# Side-chain swaps in a nanobody modelled against the PH domain of Opy1

The surface covered by this nanobody is a patch of β-strands on the PH domain of *Schizosaccharomyces pombe* Opy1, together with adjoining loops and part of a helix. All structures and outcomes described here come from computational prediction, and none from experiment.

Target sequence: RVLKSGWLIKKGHATSTKKQLWAVLRRDQLSFYKDEKEYKTKFIFPTQDISAVAYYKEKSPKTFFLYLNEKIIRLIATSNEDAEEWVHVLRSTTG

Starting nanobody: QVQLVESGGGVVQAGGSLRLSCAASGSNIAIDYMAWYRQAPGNVRRLVAAIDSDDGSTNYEDSVRGRFTISRDNAENTVSLQMNSLKPEDTAIYYCNVHYIYLGTQTYKPSWGQGTQVTVSS

Folding the sequences together gives this model.
């Protein structure tokens, strides 16, 4: 069952690279695909591997961060409201 | 919180070299990236170089590419900037910058050093 899906931009900070990915959150996994057809998986993570979901609303209201497998993934949502929704559902699923 | 200790600034002749260092310390943190910025008199603070903590990807201002090298020591959470072939236009205050997650409150925060002067005389 899909808890939330939508477009997110995965951004590298040092390289300024951006990659648009279709994200799909289920209770036990977070998956990233090339597009909403979900034929080509780019990344899959068990939700139990996510140890923190961080947000700096005042400075980067569309941006949130996942800490998983000792790495930080920076994600940019389509709106401030979308980012708040992602952070809420991710924290509820991983907490 | 993250505490930053910068070192390595000074005065050097054009063509010379300097190495800046910045050690980040703190508990319950996950470092996202580390960077060096600089601010010349009358100018805004601008990025010089940055390095991602996870894969070591780097980014450099065009004017320093090939002359400056950013590197990190993950065991010591230390970022360094090796500055070779220094020019008078490199004269500035250099600031260490660290972005991190504080895991206790799951908040993303920047931290800035106090700055260290680099002066390149012709």

Residues are numbered sequentially along each chain, without an antibody numbering scheme. Target residues are labelled as such, and all others belong to the nanobody. Each mutant is built from and compared with the running best, initially the starting sequence.

1. Ser53→Asn + Asp54→Asn alters CDR2, where Ser53 has no lasting contact and Asp54 rests against target Lys71. Applied to the running best, the pair is predicted to be binding-neutral and is not kept. Asn53 remains unengaged, while Asn54 holds the lysine contact and adds a hydrogen bond to the backbone of target Ile72. An amide can donate such a bond where a carboxylate cannot, but here it brings no net gain.

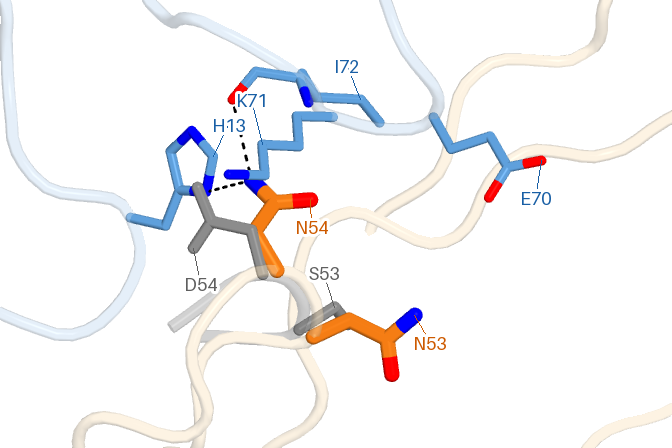
Ser53→Asn and Asp54→Asn near target Lys71 and Ile72, with old side chains gray, new ones orange and target residues blue. Only one of the repeated predictions is pictured each time, with dashes for its possible hydrogen bonds; only those that persist from model to model count as bonds in the text.

2. Ser57→Thr + Thr107→Ser + Tyr108→Trp spans CDR2 and CDR3. Ser57 grazes target Ala14 and Thr15, Thr107 grazes target Ala54 and Tyr55, and Tyr108 lies against target Tyr56 and Phe65. Taken as a set, the swaps appear to disfavor predicted binding strongly. No reliable complex emerges. The larger indole may not fit the tyrosine's aromatic niche, though its effect is not isolated.

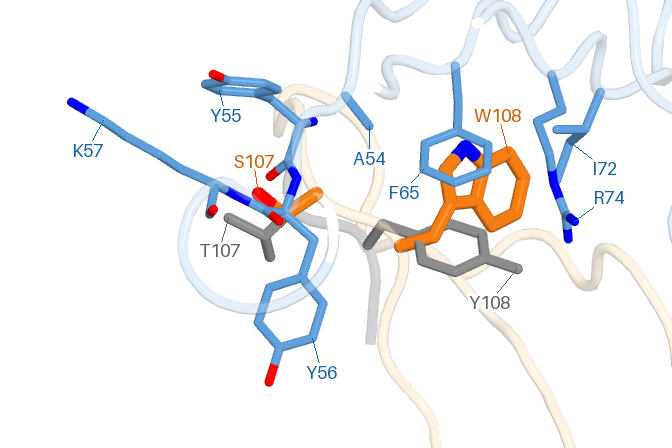
Thr107→Ser and Tyr108→Trp beside target Tyr55, Tyr56 and Phe65.

3. Asp54→Met + Gln106→Leu + Tyr108→Val replaces the neighbor of target Lys71, the ring on target Tyr56 and Phe65, and a CDR3 glutamine. Gln106 touches target Ala52 and hydrogen-bonds to the backbone of target Val53 and, through its own backbone, to target Arg91. The combination is predicted to be highly unfavorable for binding. The nanobody finds no dependable position, plausibly because an amide and an aromatic ring are lost together.

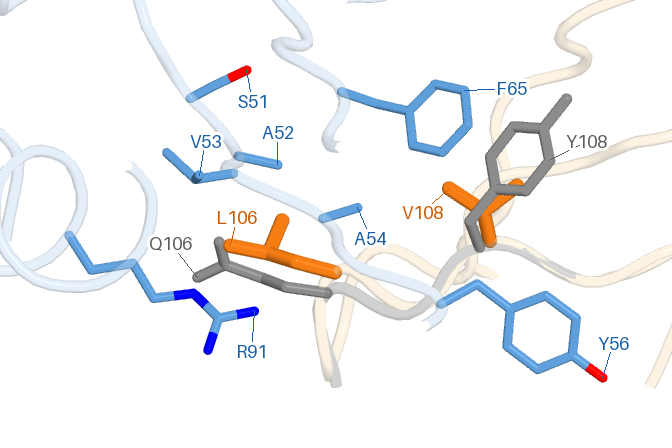
Gln106→Leu and Tyr108→Val with target Val53, Tyr56, Phe65 and Arg91.

4. Tyr33→Leu + Asp54→Gly changes the CDR1 residue against target His13 and the CDR2 residue against target Lys71. Given these swaps, the mutant is expected roughly to equal the running best in binding, and is not adopted. Leu33 reaches both target His13 and Ala14, but Gly54 has no stable contact and Ala50 loses target Ala14. Gains and losses may cancel.

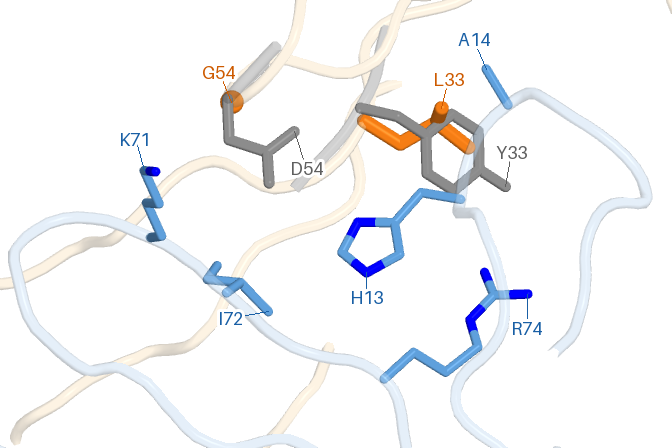
Tyr33→Leu and Asp54→Gly near target His13, Ala14 and Lys71.

5. Asp32→Phe + Tyr33→Arg changes adjacent CDR1 residues that meet target Ile72 and His13, respectively. Applied to the running best, the pair strongly disfavors predicted binding. The placement becomes uncertain. Phenylalanine may crowd the site, or arginine may be repelled by nearby target Arg74.

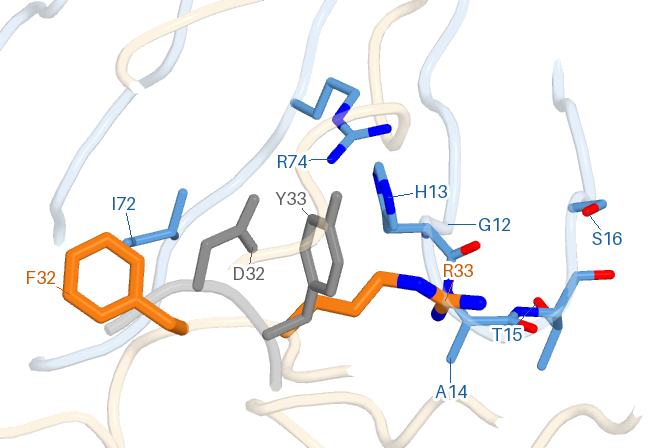
Asp32→Phe and Tyr33→Arg among target His13, Ile72 and Arg74.

6. Ala30→Leu + Leu103→Phe involves a CDR1 and a CDR3 residue that both lean on target Tyr67. Taken together, the swaps appear very damaging to modelled binding. No convincing pose remains. Both side chains stay hydrophobic but grow, so there may be too little room around the target ring.

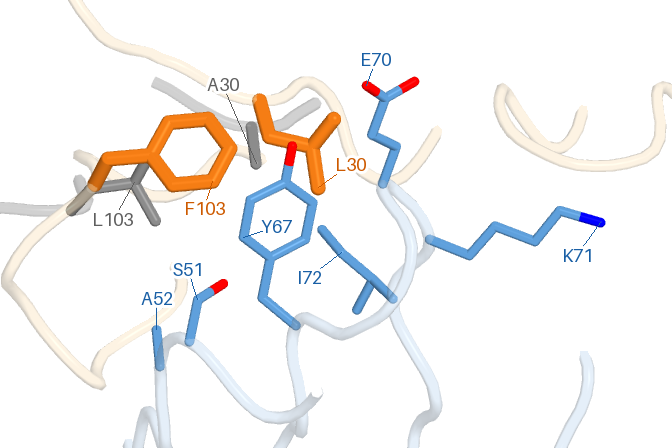
Ala30→Leu and Leu103→Phe around target Tyr67.

7. Asp32→Glu + Thr107→Ser + Tyr108→Ala affects the contact with target Ile72, the light touch on target Ala54 and Tyr55, and the packing against target Tyr56 and Phe65. This set is predicted to be very unfavorable for binding. The complex is poorly defined. Removing the ring is the most drastic change and a plausible cause, although the longer acid at 32 could contribute.

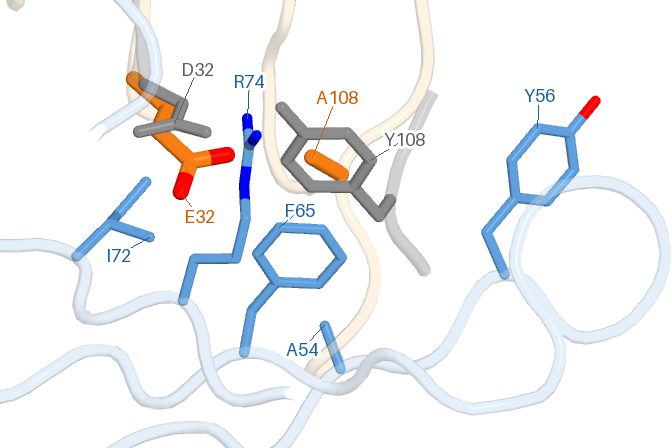
Asp32→Glu and Tyr108→Ala near target Tyr56, Phe65 and Ile72.

8. Ala50→Ser + Ser57→Arg + Tyr108→Leu changes two CDR2 residues, one against target Ala14 and one brushing target Ala14 and Thr15, along with the partner of target Tyr56 and Phe65. Given these swaps, the mutant is expected to fall far short of the running best in binding. It has no trustworthy pose. Leucine's hydrophobicity may be no substitute for a flat phenolic ring, but the CDR2 swaps could also be responsible.

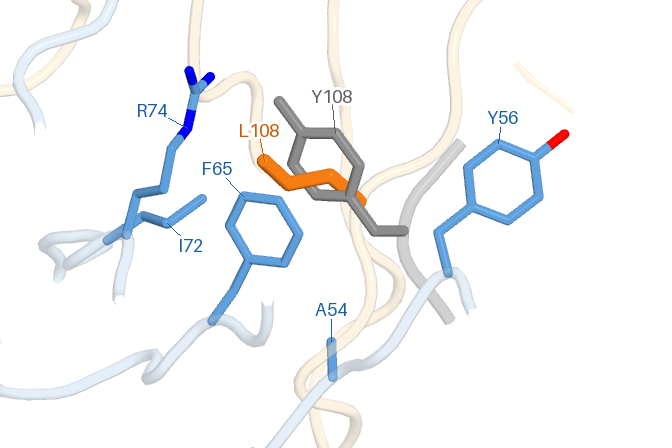
Tyr108→Leu beside target Tyr56 and Phe65.

9. Tyr33→Asn + Asp52→Leu + Asn59→Phe falls along a single target loop. Tyr33 contacts target His13, Asp52 skims target Gly12 to Ala14, and Asn59 touches target Ala14 and hydrogen-bonds to its backbone. Applied to the running best, the set sharply disfavors predicted binding. No clear docking results. Exposed loop backbone probably needs polar partners, which neither Leu52 nor Phe59 supplies.

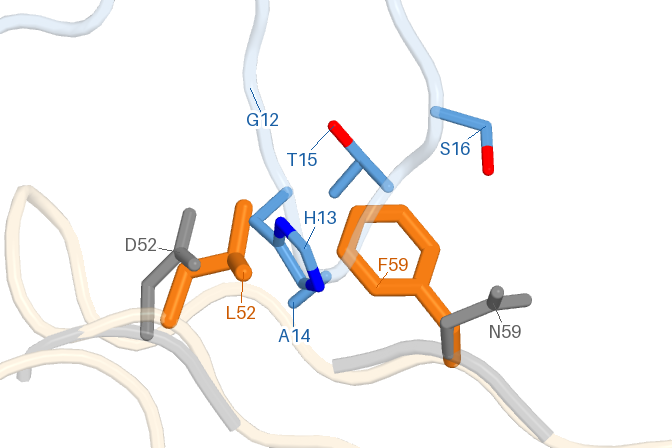
Asp52→Leu and Asn59→Phe along target Gly12, His13 and Ala14.

10. Asp32→Gly + Thr107→Leu replaces a residue against target Ile72 and one at the fringe of target Ala54 and Tyr55. Taken as a pair, the swaps appear to disfavor computed binding heavily. The arrangement of the chains becomes unreliable, which these modest contacts do not readily explain. Glycine might loosen CDR1.

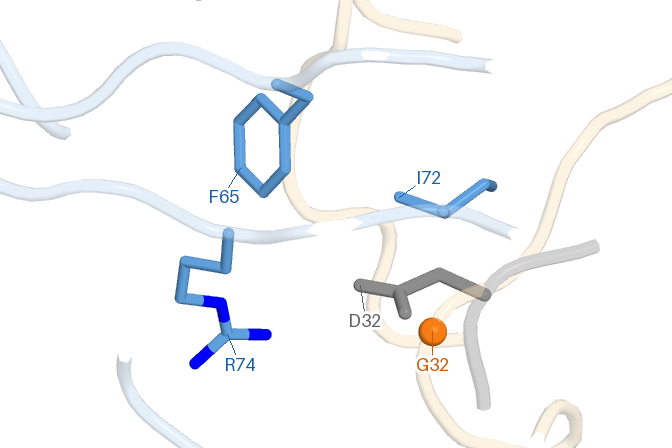
Asp32→Gly near target Phe65, Ile72 and Arg74.

11. Asp32→Ala + Asp54→Asn + Pro110→Glu alters one residue in each CDR, respectively touching target Ile72, Lys71 and Tyr56. The combination is predicted to be favorable for binding and becomes the running best. Ala32 contacts both target His13 and Ile72, Asn54 again bonds to the target Ile72 backbone, and Asp52 settles against target His13. Glu110 hydrogen-bonds to target Tyr56 and forms a salt bridge with target Lys59. Since Asn54 brought no gain in mutant 1, the small nonpolar residue at 32 and the new charge pair are likelier contributors, though neither is isolated.

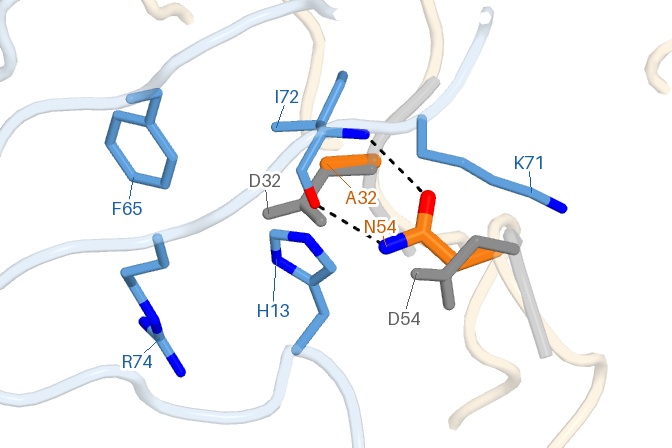
Asp32→Ala and Asp54→Asn with target His13, Lys71 and Ile72.

12. Tyr33→Leu + Lys109→Arg changes the residue against target His13 and a CDR3 lysine with no persistent contact. Given these swaps, the mutant is expected to bind far less well than the running best. No credible pose is obtained. Leu33 was tolerated in mutant 4, so suspicion falls on Arg109, but the contacts offer no explanation.

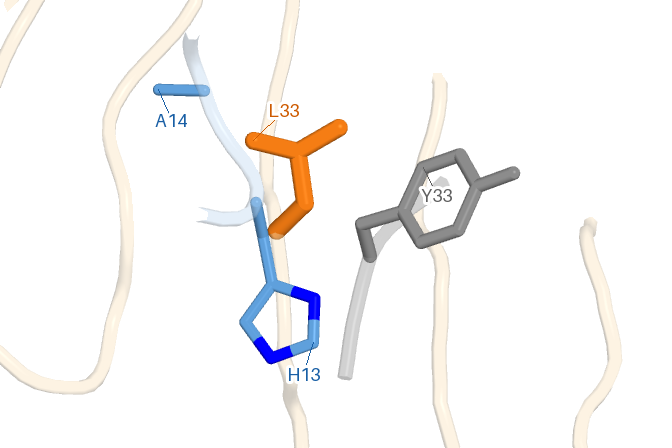
Tyr33→Leu beside target His13 and Ala14.

13. Ala32→Asp + Asn54→Asp + Tyr108→Phe restores two starting residues and removes a hydroxyl. Ala32 touches target His13 and Ile72, Asn54 engages target Lys71 and Ile72, and Tyr108 meets target Tyr56 and Phe65. Applied to the running best, the set greatly disfavors predicted binding. The complex loses definition. Both aspartates allowed a pose in the starting design, which suggests that the hydroxyl matters, although the reversions may share the blame.

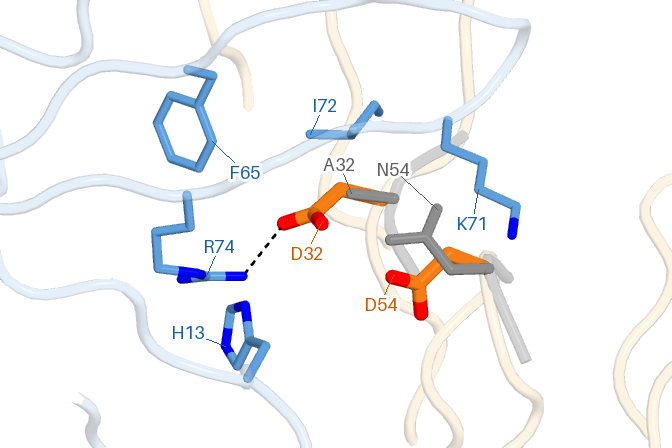
Ala32→Asp and Asn54→Asp near target His13, Lys71 and Ile72.

14. Asp52→Phe + Asn54→Glu + Asn59→Arg replaces CDR2 residues that hydrogen-bond to the backbone of target His13, Ile72 and Ala14, respectively. Taken together, the swaps appear highly detrimental to predicted binding. The nanobody is not placed with any certainty. Short polar side chains probably suit these backbone groups better than longer or bulkier ones.

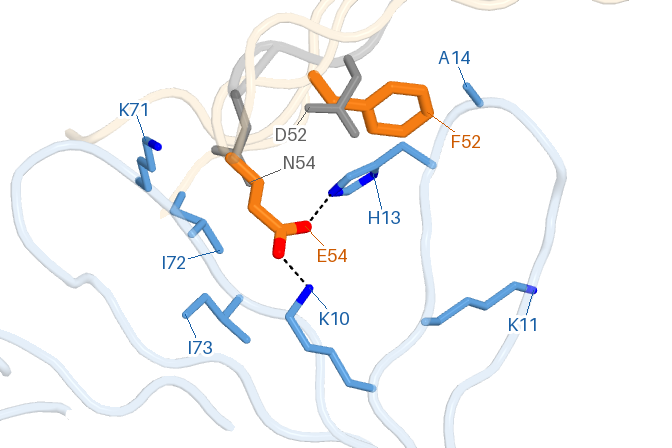
Asp52→Phe and Asn54→Glu near target His13, Lys71 and Ile72.

15. Tyr33→Leu + His99→Glu changes the neighbor of target His13 and a CDR3 histidine that only brushes target Tyr56. The pair is predicted to be favorable for binding and is carried forward as the running best. Leu33 covers target His13 and Ala14, Glu99 forms a salt bridge with target Arg74, and Tyr108 gains a hydrogen bond to that arginine. Earlier Leu33 mutants brought no gain, so the charge pair is the likelier cause, though the swaps may cooperate.

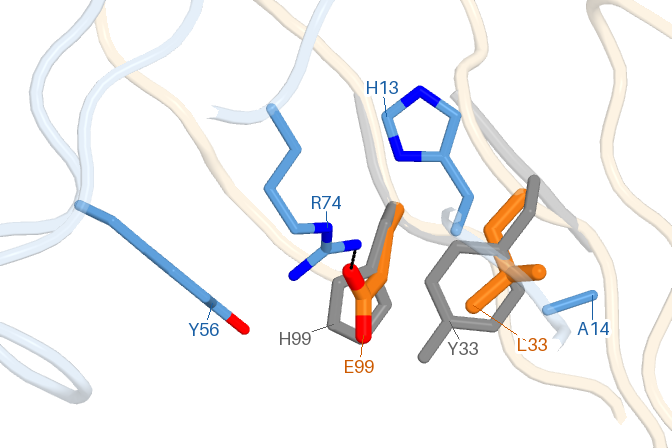
Tyr33→Leu and His99→Glu with target His13, Ala14, Tyr56 and Arg74.

16. Ile31→Thr + Ile51→Pro + Gln106→Leu involves isoleucines in CDR1 and CDR2 that graze target Ile72 and Ala14, and the glutamine engaging target Ala52, Val53 and Arg91. Given these swaps, the mutant is expected to fall well short of the running best in binding. The pose shifts. Leu106 packs against target Arg91 and keeps the backbone bond to it, but loses target Ala52 and Val53. Glu99 gains a hydrogen bond to target His13, while Ala30, Ala32 and Leu33 all lose contacts. Proline may distort the base of CDR2, compounding the loss of the amide.

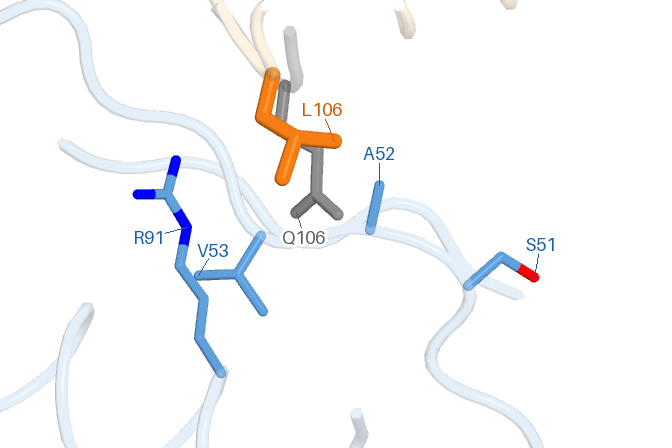
Gln106→Leu beside target Ala52, Val53 and Arg91.

17. Ile31→Thr + Gln106→Asp again changes the residue skimming target Ile72 and the glutamine at target Ala52, Val53 and Arg91. Applied to the running best, the pair disfavors predicted binding. Thr31 touches as lightly as its predecessor, and Asp106 keeps the target Ala52 and Arg91 contacts but loses the bond to target Val53. The shorter side chain, which cannot donate a hydrogen bond, is the probable cause, although Thr31 is not excluded.

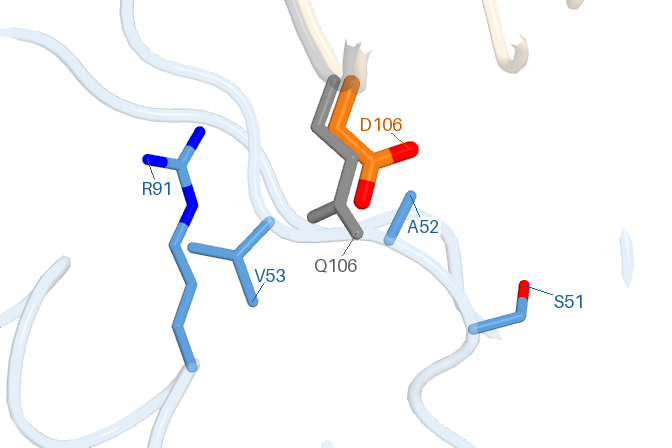
Gln106→Asp beside target Ala52, Val53 and Arg91.

18. Asp52→Asn + Tyr108→Thr changes two well-connected residues. Asp52 touches target His13 and bonds to its backbone, while Tyr108 pairs backbones with target Tyr55, lies against target Tyr56 and Phe65, and hydrogen-bonds to target Arg74. Taken together, the swaps appear to disfavor modelled binding severely. No dependable pose survives. Threonine offers a hydroxyl without the ring's reach or surface, though losing the charge at 52 may also matter.

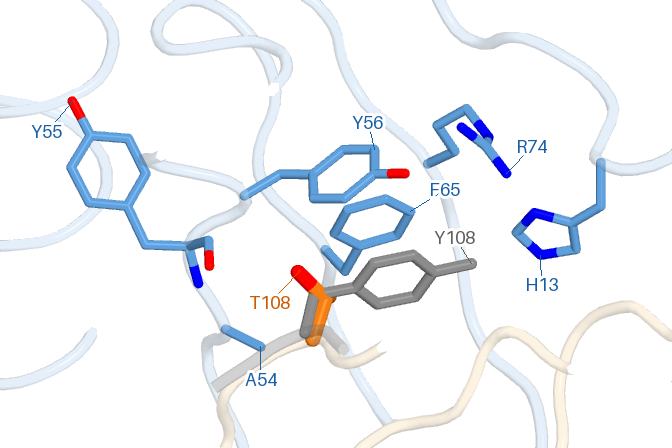
Tyr108→Thr among target Tyr55, Tyr56, Phe65 and Arg74.

The best design overall is mutant 15, which carries Asp32→Ala + Tyr33→Leu + Asp54→Asn + His99→Glu + Pro110→Glu. Its interface is modelled with confidence, and its predicted binding is far better than that of the starting design.

Final nanobody: QVQLVESGGGVVQAGGSLRLSCAASGSNIAIALMAWYRQAPGNVRRLVAAIDSNDGSTNYEDSVRGRFTISRDNAENTVSLQMNSLKPEDTAIYYCNVEYIYLGTQTYKESWGQGTQVTVSS

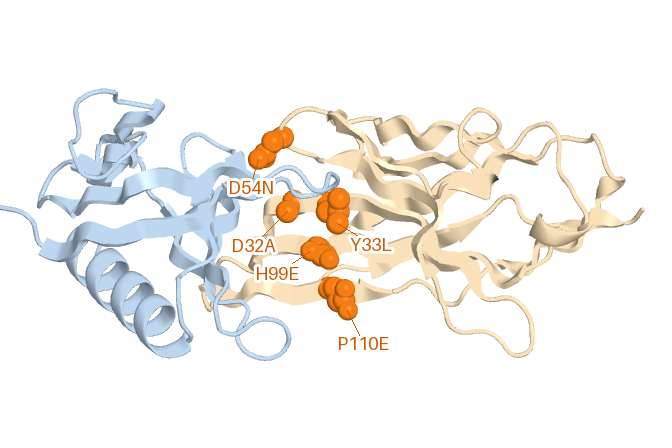
The final complex, with the target pale blue, the nanobody pale orange and side chains that differ from the start as orange spheres.

The predictions favor a binder that sets acidic side chains, Glu99 and Glu110, opposite target Arg74 and Lys59, with Tyr108 over target Tyr56 and Phe65. Every mutant replacing that tyrosine fares far worse, though always alongside other swaps. Compact aliphatic residues suit the remaining packing: Ala30, Ala32, Ile101 and Leu103 around target Tyr67 and Ile72, and Leu33 against target His13 and Ala14. Exposed target backbone is met by polar side chains at Asp52, Asn59, Gln106 and, less critically, Asn54. The predictions argue against adding bulk around target Tyr67 or at position 32, introducing arginine near this basic surface, and exchanging the polar residues at 52, 59 and 106 for hydrophobic ones.